User: How does a binder grip a protein surface where greasy side chains sit among charged ones, covering the first without leaving the second short of polar partners? The target is the 2,3-diphosphoglycerate-dependent phosphoglycerate mutase from Eubacteriales, and the binder is a nanobody.

Target: MEKVLCMNKKIYLIRHGKIDIGNEKRYLGITDLSLDHEGIAQAKFLKSYFKQIPIEKIFTSPLTRCLQTTKIICEEKKQIFIPIKEFTEINMGIWENKPISYIKKNFPQAYEDRGGNLGSFIPPEGESFNQLASRVLLAFDSIVDRYARNIMIVAHAGVNRVILSYILGLSIEDIFSIQQPYGCVNELICNDANKKWEYKRLI

Starting nanobody: EVQLVESGGGLVQPGRSLTLSCAASGSFFRGYTAGWYRQAPGKQRELVAAISRRVIYYADSVKGRFTISRDNAKNSIYLQMNSLRPEDTALYYCARFFFLEEGEYYWGQGTQVTVSS

Here is the predicted structure of the unmutated complex.
């Protein structure tokens, strides 16, 4: 069995480009929004950034904002990309596309319950961050284990935070300390010799 | 061609333990998630436990009672089932899967676990 050192492999974990959600922050998960004009520009910048960086496999969330970002990045590479349903953003259930202020005003107990129990709280008809972590991390680990060279994953803030919390050894309760702006690029390198991950945000 | 060979099912009393085994040839599990599904009569098949190289998953209904493990030398996975309950009664399937395409799933024949007094 050939043993491959993780230090020669980079995983590029990318958040999709900007979407238009209006003037208020909203709970947005599986609601399927397209990139806005700024998000398209961000994806075109990433296309240029990755032009000279060899990538063995490219994976993406199947949601439109990630498909669009990935399609633009791959536009001149003539390289296929593979949608992975497990990288779909957290399902916020009946909270989908509602302003945070609306939930605070109309469901204050549920709002506080989530704030105190981020990992376990399930919005009605949705999923918890622990459930998200379960599907995301199984897929992530399998993909990392299967491919020997550089990998790209285009996904969402929640998905990326779950992966990064695993990489950094952070509790799910602390994932919002991890900044994931639109169009960001996280570089992950697995050091097989000491079983540690190296992480930095490139963009 | 790889065959998945399952064993360890049976009839047990509540509170007792069973160990399920699933063996394959070669390096069948590398790069994939392997796991145990179960299907009770009249219910949909559900994932009970899964294991990749570094990550383990358990369904909430079995956390703390079931333990999945992998033995790379024997190219096998196991499900240790402790404190069994009647609701654990089901046909248990060993599976190897990858998240890309449904055609990448490999299934065993299933082994029956029945928990009753």
């Amino acid at each position: 069995m050939e043993k491959v050192l993780c230090m020669n492999k980079k995983i590029y974990l990318i958040r999709h480009g900007k979407i238009d959600i209006g003037n208020e922050k909203r709970y947005l998960g599986i609601t399927d929004l397209s990139l806005d004009h700024e998000g398209i520009a961000q994806a075109k910048f990433l296309k240029s950034y990755f032009k000279q960086i060899p990538i063995e496999k490219i994976f993406t969330s199947p949601l439109t904002r990630c498909l669009q970002t990935t399609k633009i990045i791959c536009e001149e590479k003539k390289q296929i990309f593979i949608p992975i349903k497990e990288f779909t953003e957290i399902n916020m259930g009946i909270w989908e596309n509602k302003p945070i202020s609306y939930i605070k005003k109309n469901f204050p107990q549920a709002y506080e319950d989530r704030g105190g129990n981020l990992g376990s709280f399930i919005p009605p008809e949705g999923e918890s961050f622990n459930q998200l972590a379960s599907r995301v991390l199984l897929a992530f680990d399998s993909i990392v284990d299967r491919y020997a060279r550089n990998i790209m994953i285009v996904a969402h803030a929640g998905v990326n935070r779950v992966i990064l919390s695993y990489i950094l050894g952070l509790s799910i309760e602390d994932i919002f300390s991890i900044q994931q702006p639109y169009g960001c690029v996280n570089e992950l390198i697995c050091n097989d010799a000491n079983k540690k991950w190296e992480y930095k945000r490139l963009i | 061609e790889v065959q998945l060979v399952e064993s360890g099912g049976g009839l047990v009393q509540p509170g007792r333990s069973l160990t399920l085994s699933c063996a394959a040839s070669g390096s069948f599990f590398r790069g994939y998630t392997a796991g145990w599904y179960r299907q009770a009569p009249g219910k949909q098949r559900e994932l009970v436990a899964a294991i990749s190289r570094r990550v383990i998953y358990y369904a909430d209904s079995v956390k703390g009672r079931f333990t999945i493990s992998r033995d790379n030398a024997k190219n096998s996975i196991y499900l240790q089932m402790n404190s069994l309950r009647p609701e654990d009664t089901a046909l248990y399937y060993c599976a190897r899967f990858f998240f890309l395409e449904e055609g990448e799933y490999y299934w065993g024949q299933g082994t029956q676990v029945t928990v009753s007094s």

Reply: The starting nanobody sets CDR2 against the target's Leu138 and Asp141, CDR1 against Asp145 and Arg146, and CDR3 around Ile84 and Ala139. Numbering is sequential along each chain, with no antibody scheme. All structures and effects of edits are inferred from computation, not measured.

User: Does Y32R/R54K give better affinity than the starting design has?

Reply: Binder Tyr32 lies against target Arg146 and hydrogen-bonds to it, while binder Arg54 forms salt bridges with target Asp141 and Asp192. Predicted affinity is poorer, and no reliable pose emerges. An arginine facing Arg146 may be repelled, though the shorter lysine could also contribute.

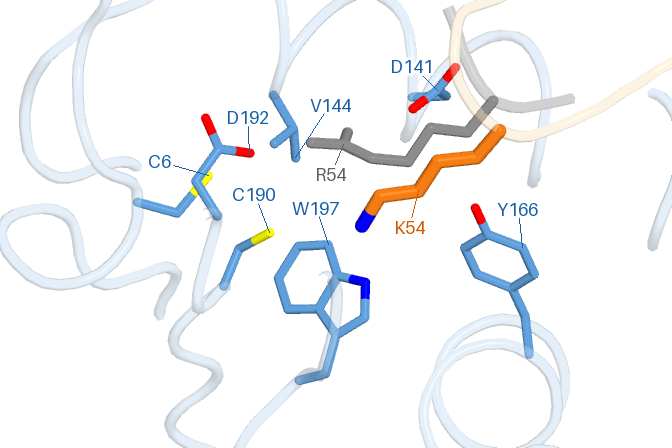
R54K on the earlier pose, with the old side chain gray, the new one orange and target residues, including Asp141 and Asp192, blue. In every panel, a dashed line is a polar contact in that particular model; the discussion ignores those that don't recur across predictions.

User: What happens to binding in the V55K/F98I variant?

Reply: Binder Val55 nestles among target Leu137, Leu138, Asp141 and Tyr166, and binder Phe98 covers target Ser142 and Arg146. Binding is predicted to go down, with the placement uncertain. Burying lysine's charge beside leucines could be costly, as could losing the flat ring.

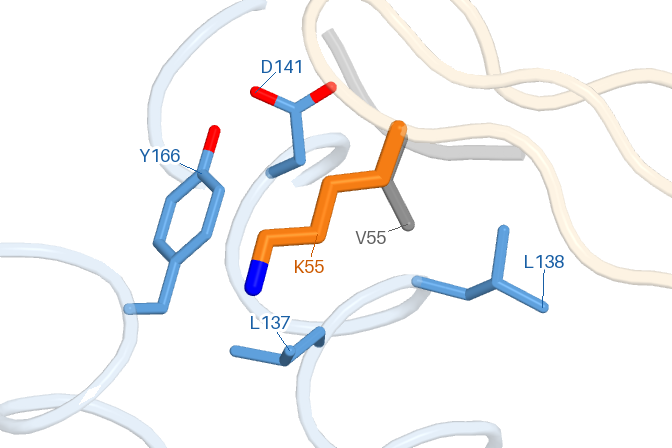
V55K on the earlier pose, among target Leu137, Leu138, Asp141 and Tyr166.

User: How does S52D/Y57M alter the way the binder recognises the target?

Reply: Binder Ser52 hydrogen-bonds to target Asp141, and binder Tyr57 rests on target Ser134 and Leu138. Modelled recognition worsens. The new contacts are unresolved, but two adjacent carboxylates would plausibly repel. Methionine's share cannot be separated.

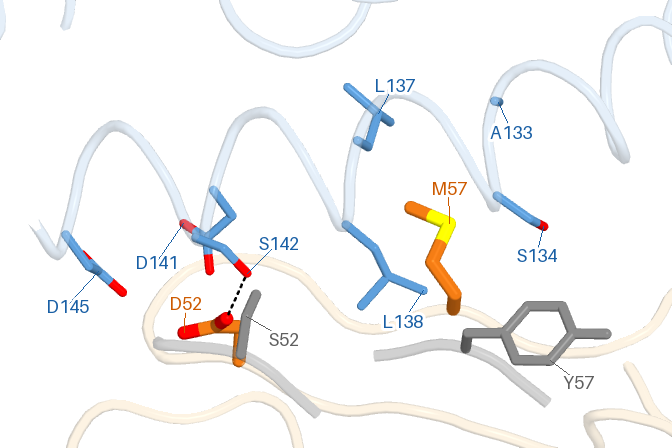
S52D/Y57M with target Ser134, Leu138 and Asp141.

User: Does R30S/F98W improve affinity?

Reply: Binder Arg30 only grazes target Glu2 and Asp145, whereas binder Phe98 sits against target Ser142 and Arg146. Computed affinity is poorer, without a dependable pose. Tryptophan may be too bulky here, or removing a positive charge near acidic residues may hurt.

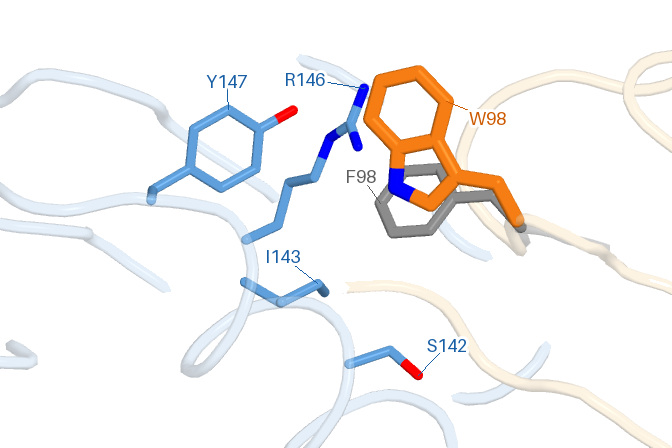
F98W beside target Ser142, Ile143, Arg146 and Tyr147.

User: What happens to binding with R30L/Y32F/A50V/V55K?

Reply: Binder Arg30 brushes target Asp145, binder Tyr32 hydrogen-bonds to target Arg146, and binder Ala50 and Val55 both touch target Leu138. Binding is expected to fall, and the complex is poorly defined. Lys55 is again a suspect, but it never appears alone, and the lost hydroxyl or larger Val50 might matter too.

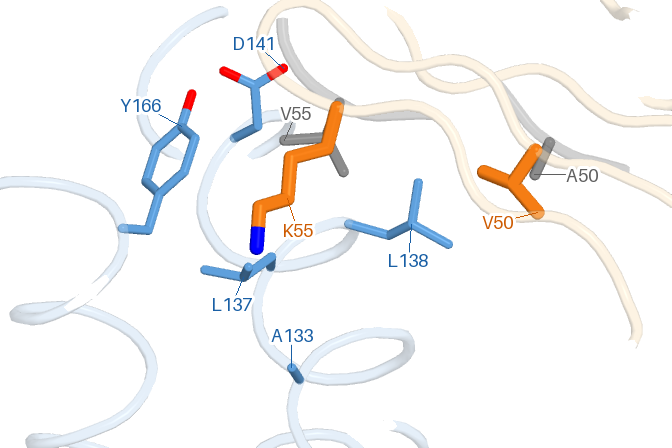
V55K/A50V on the earlier pose, near target Leu137, Leu138 and Tyr166.

User: How does G103S alter recognition?

Reply: Gly103, in the binder's CDR3, has no lasting contact with the target. Predicted recognition improves, making this the best design so far. Serine has no lasting contact either, but its neighbours shift. Binder Phe99 trades target Leu138 for Ile84 and Ile143, and binder Leu100 leaves target Phe59 and Ile84 for a backbone hydrogen bond to Glu86. Being less flexible than glycine, serine may favor a loop shape that fits better.

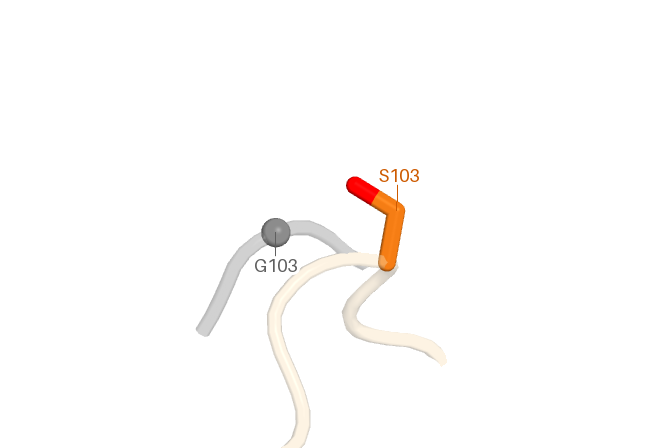
G103S, with the old binder laid onto the new pose and no target residue close enough to draw.

User: With Ser103 kept, does G31A/S52N/R54N/F98L give better affinity?

Reply: Binder Gly31 bonds through its backbone to target Asp145, binder Ser52 and Arg54 hold target Asp141, and binder Phe98 meets target Ser142, Ile143 and Arg146. Predicted affinity is far poorer, with no trustworthy pose. This step may disturb several anchors together, including Arg54's salt bridge to target Asp192.

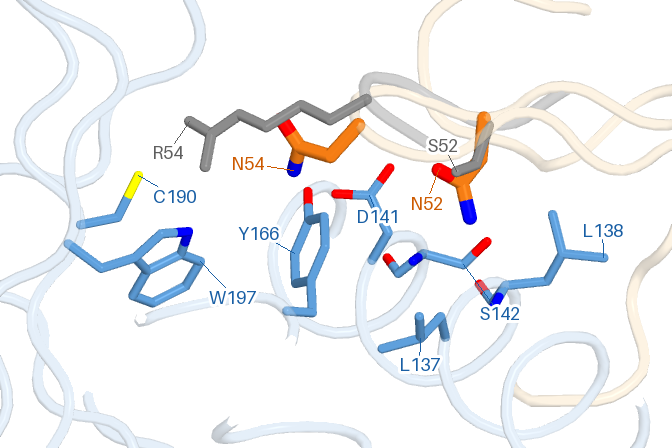
R54N/S52N on the earlier pose, near target Leu138, Asp141 and Tyr166.

User: What does Y32S do to binding?

Reply: Binder Tyr32 leans on target Arg146. Modelled binding goes down, and serine's position is unclear. An aromatic ring offers arginine a broad face that serine cannot, which probably matters in this version of the interface.

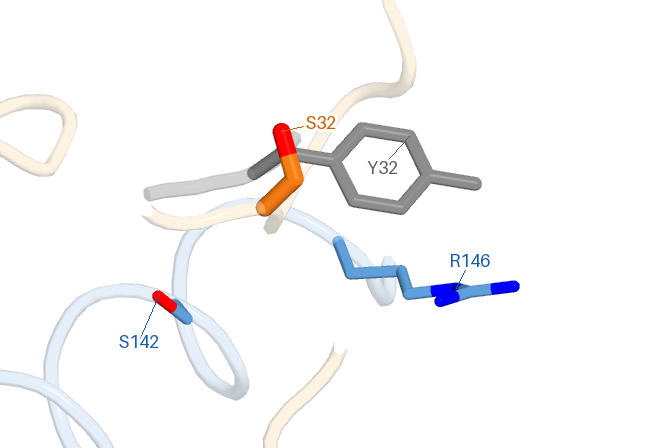
Y32S beside target Ser142 and Arg146.

User: How does R53G/F98D affect recognition?

Reply: Binder Arg53 forms salt bridges with target Asp145 and Asp192, and binder Phe98 lies across target Ser142, Ile143 and Arg146. Predicted recognition worsens greatly, leaving no settled arrangement. Both edits remove a large side chain and make the binder more negative near target aspartates, so either could be responsible.

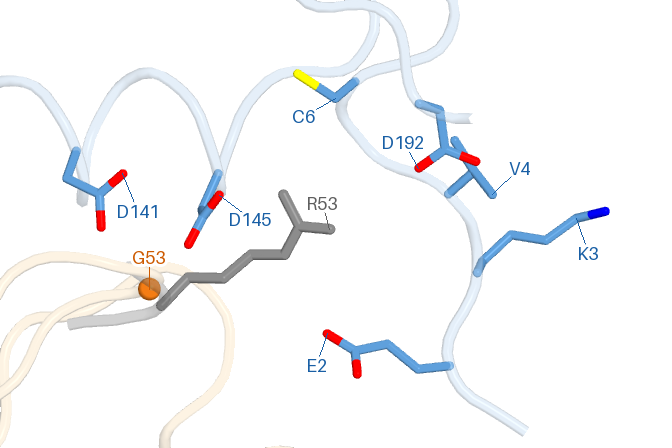
R53G with target Asp141, Asp145 and Asp192.

User: Does F28I/G31N/Y57H/F99G give better affinity than the best design so far?

Reply: In the binder, Phe28 has no regular partner, Gly31 bonds to target Asp145, Tyr57 covers target Ser134 and Leu138, and Phe99 sits among target Phe59, Ile84, Glu86, Ala139 and Ile143. Computed affinity is far poorer, and the binder cannot be placed reliably. Vacating that largely nonpolar patch is a plausible cause, though the other edits confound it.

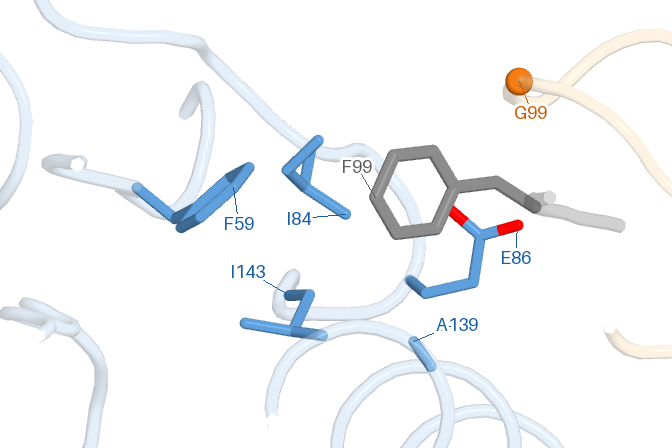
F99G on the earlier pose, with target Phe59, Ile84, Ala139 and Ile143.

User: What happens to binding with F99N alone?

Reply: Binder Phe99 occupies that same patch around target Ile84 and Ala139. Binding is predicted to drop. There is no firm pose to inspect, but this step isolates the position and suggests that asparagine is too small or polar to replace the ring.

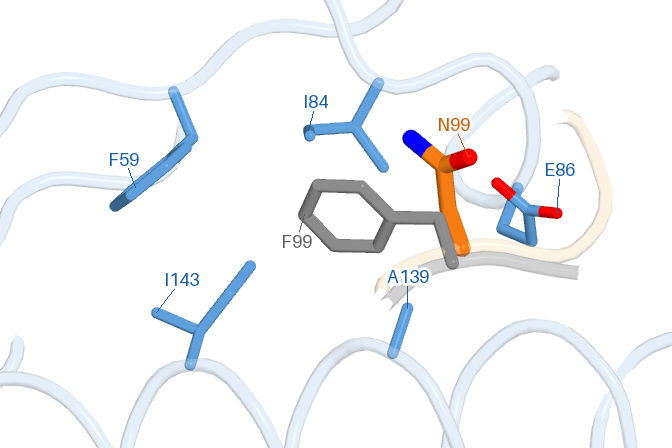
F99N with target Phe59, Ile84, Glu86, Ala139 and Ile143.

User: How does F29L/F99L change recognition?

Reply: Binder Phe29 makes no persistent contact, while binder Phe99 spans the target patch from Phe59 to Ile143. Modelled recognition improves, and both edits are kept. Binder Leu29 just reaches target Asp145, and binder Leu99 retains target Ile84, Glu86 and Ala139 while losing Phe59 and Ile143. Leucine preserves the nonpolar character, but these contacts do not explain the gain, and neither edit can take sole credit.

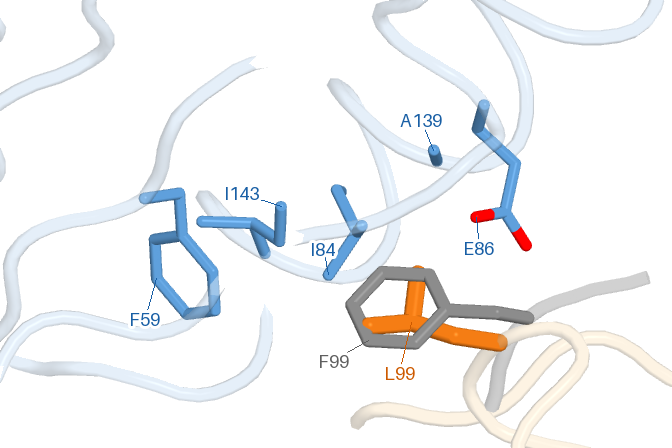
F99L with target Phe59, Ile84, Glu86, Ala139 and Ile143.

User: Does Y57V give better affinity?

Reply: Binder Tyr57 rests on target Ser134 and Leu138. Predicted affinity is better, so valine carries forward. It touches the same residues, while CDR1 rearranges. The backbone of binder Arg30 gains hydrogen bonds to target Asp145 and Arg146, and that of binder Gly31 switches from target Arg146 to Ser142. Binder Tyr32 and Thr33 lose their holds on target Arg146 and Ser142, respectively. A compact side chain may cover the helix adequately while letting the nanobody settle differently.

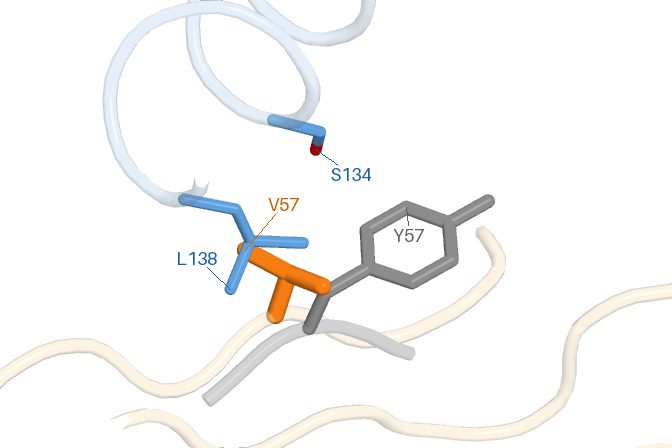
Y57V against target Ser134 and Leu138.

User: What happens to binding in the G31Q/Y32F variant?

Reply: Binder Gly31 now bonds through its backbone to target Ser142 and Asp145, while binder Tyr32 only skims target Arg146. Computed binding falls sharply. Gln31 merely grazes Asp145, Phe32 has no stable partner, and binder Arg30 loses its backbone bonds. New contacts elsewhere, such as binder Asp60 with target Asn130, do not compensate. Glycine may permit a close backbone approach that glutamine prevents, although its edit is not isolated.

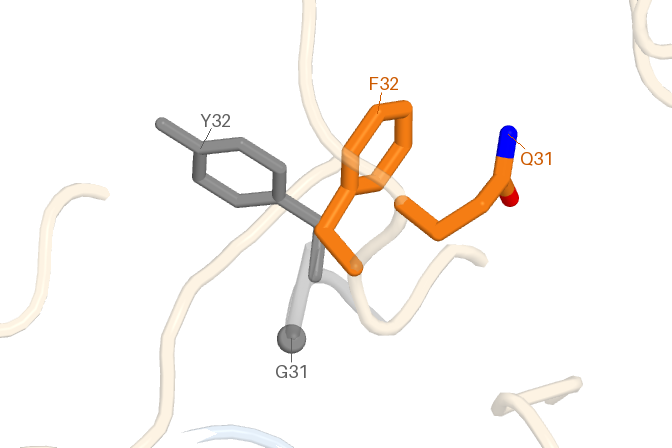
G31Q/Y32F, with the old binder laid onto the new pose and no target residue close enough to draw.

User: How does F97I/L99Y/E102G/E104R alter recognition?

Reply: Of these binder residues, only Leu99 has consistent partners, now target Ile84 and Ala139. Predicted recognition improves, and all four edits stay. Tyr99 keeps those partners and adds target Glu86, Ser142 and Ile143. Binder Gly102 lightly brushes target Ile82, Pro83 and Ile84, while binder Ile97 and Arg104 make no regular contact. Elsewhere, binder Thr33 engages target Leu138 and Ser142 and binder Asp60 bonds to target Asn130, as some CDR1 backbone bonds disappear.

Tyrosine's ring and polar tip may suit this mixed patch. Removing glutamates and adding arginine could also ease repulsion from target Glu86, so the credit belongs to the set.

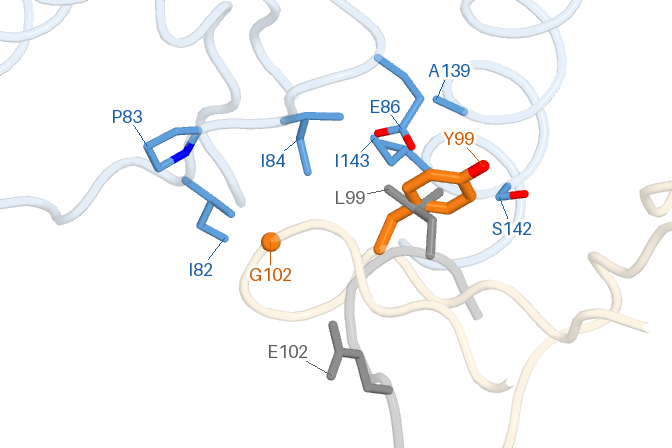
L99Y/E102G with target Ile82, Pro83, Ile84, Glu86, Ala139 and Ile143.

User: Does Y99N improve affinity over the best design so far?

Reply: Binder Tyr99 reaches from target Ile84 and Glu86 to Ala139, Ser142 and Ile143. Predicted affinity is far poorer. Asn99 makes only glancing contacts, and binder Tyr105 comes away from target Lys85, although binder Leu100 picks up target Tyr147. As with F99N, a short amide seems unable to supply the nonpolar surface this patch needs.

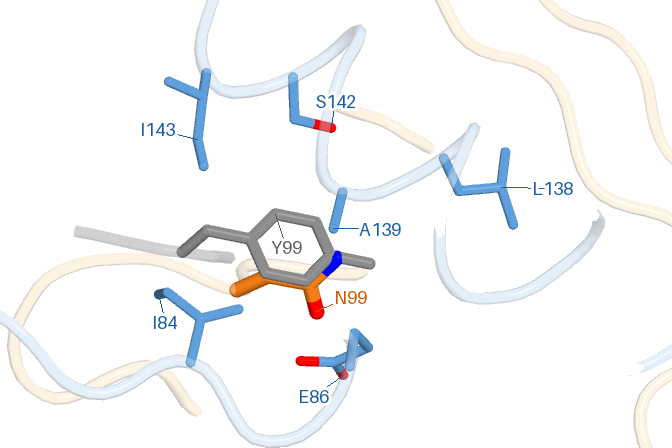
Y99N with target Ile84, Glu86, Leu138, Ala139 and Ile143.

User: What happens to binding with R54H/Y58Q?

Reply: Binder Arg54 holds target Asp141 through a salt bridge and a backbone hydrogen bond, and binder Tyr58 scarcely reaches target Ser134. Binding is expected to stay about the same, so these edits are not kept. His54 retains the backbone bond and replaces the salt bridge with a hydrogen bond, while Gln58 has no lasting contact. A hydrogen-bond donor may therefore be enough at binder position 54.

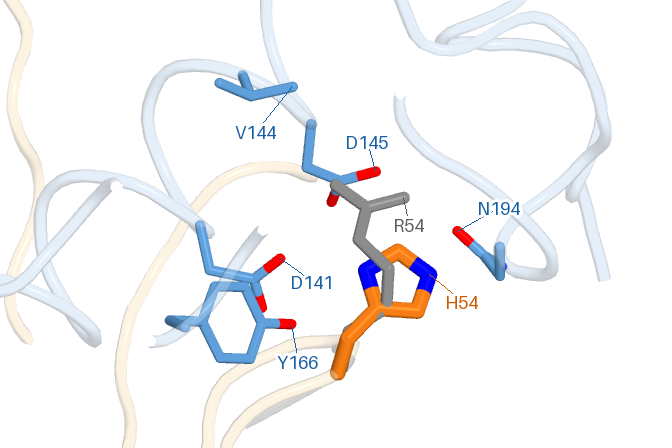
R54H near target Asp141, Val144, Asp145 and Tyr166.

User: Which design comes out best overall?

Reply: It is the one carrying F29L/Y57V/F97I/F99Y/E102G/G103S/E104R. It is predicted to bind far better than the start, with a confidently modelled interface.

Final nanobody: EVQLVESGGGLVQPGRSLTLSCAASGSFLRGYTAGWYRQAPGKQRELVAAISRRVIVYADSVKGRFTISRDNAKNSIYLQMNSLRPEDTALYYCARIFYLEGSRYYWGQGTQVTVSS

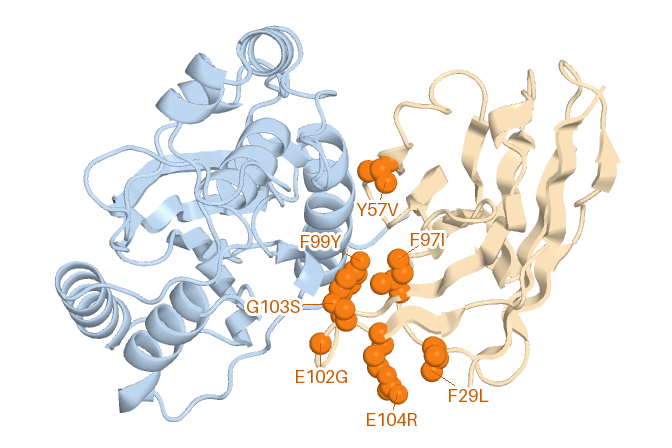
The whole final complex, with the target pale blue, the binder pale orange and side chains that differ from the start as orange spheres.

User: What does this target want from a binder?

Reply: The predictions favor a sizeable, mostly nonpolar side chain at binder position 99, against target Ile84 and Ala139. Tyrosine serves in the best design, and phenylalanine and leucine also fit. Nearby, binder Ser103 and Tyr105 end up touching target Lys85 and hydrogen-bonding to Glu86, while binder Leu100 rests on target Arg146.

Around target Leu137 and Leu138, they favor compact nonpolar binder residues: Ala50, Val55 and Val57, of which only the last is supported by a lone edit. The target's polar groups get matching partners, with binder Ser52 and Arg54 at Asp141, binder Arg53 at Asp145, binder Thr33 at Ser142 and binder Asp60 at Asn130.

The clearest things to avoid in the binder are asparagine at 99 and, at least while its ring lies on target Arg146, replacing Tyr32 with serine. More tentatively, because those edits come in groups, the predictions disfavor lysine at 55, aspartate at 52, and replacing Gly31, Arg53 or Phe98.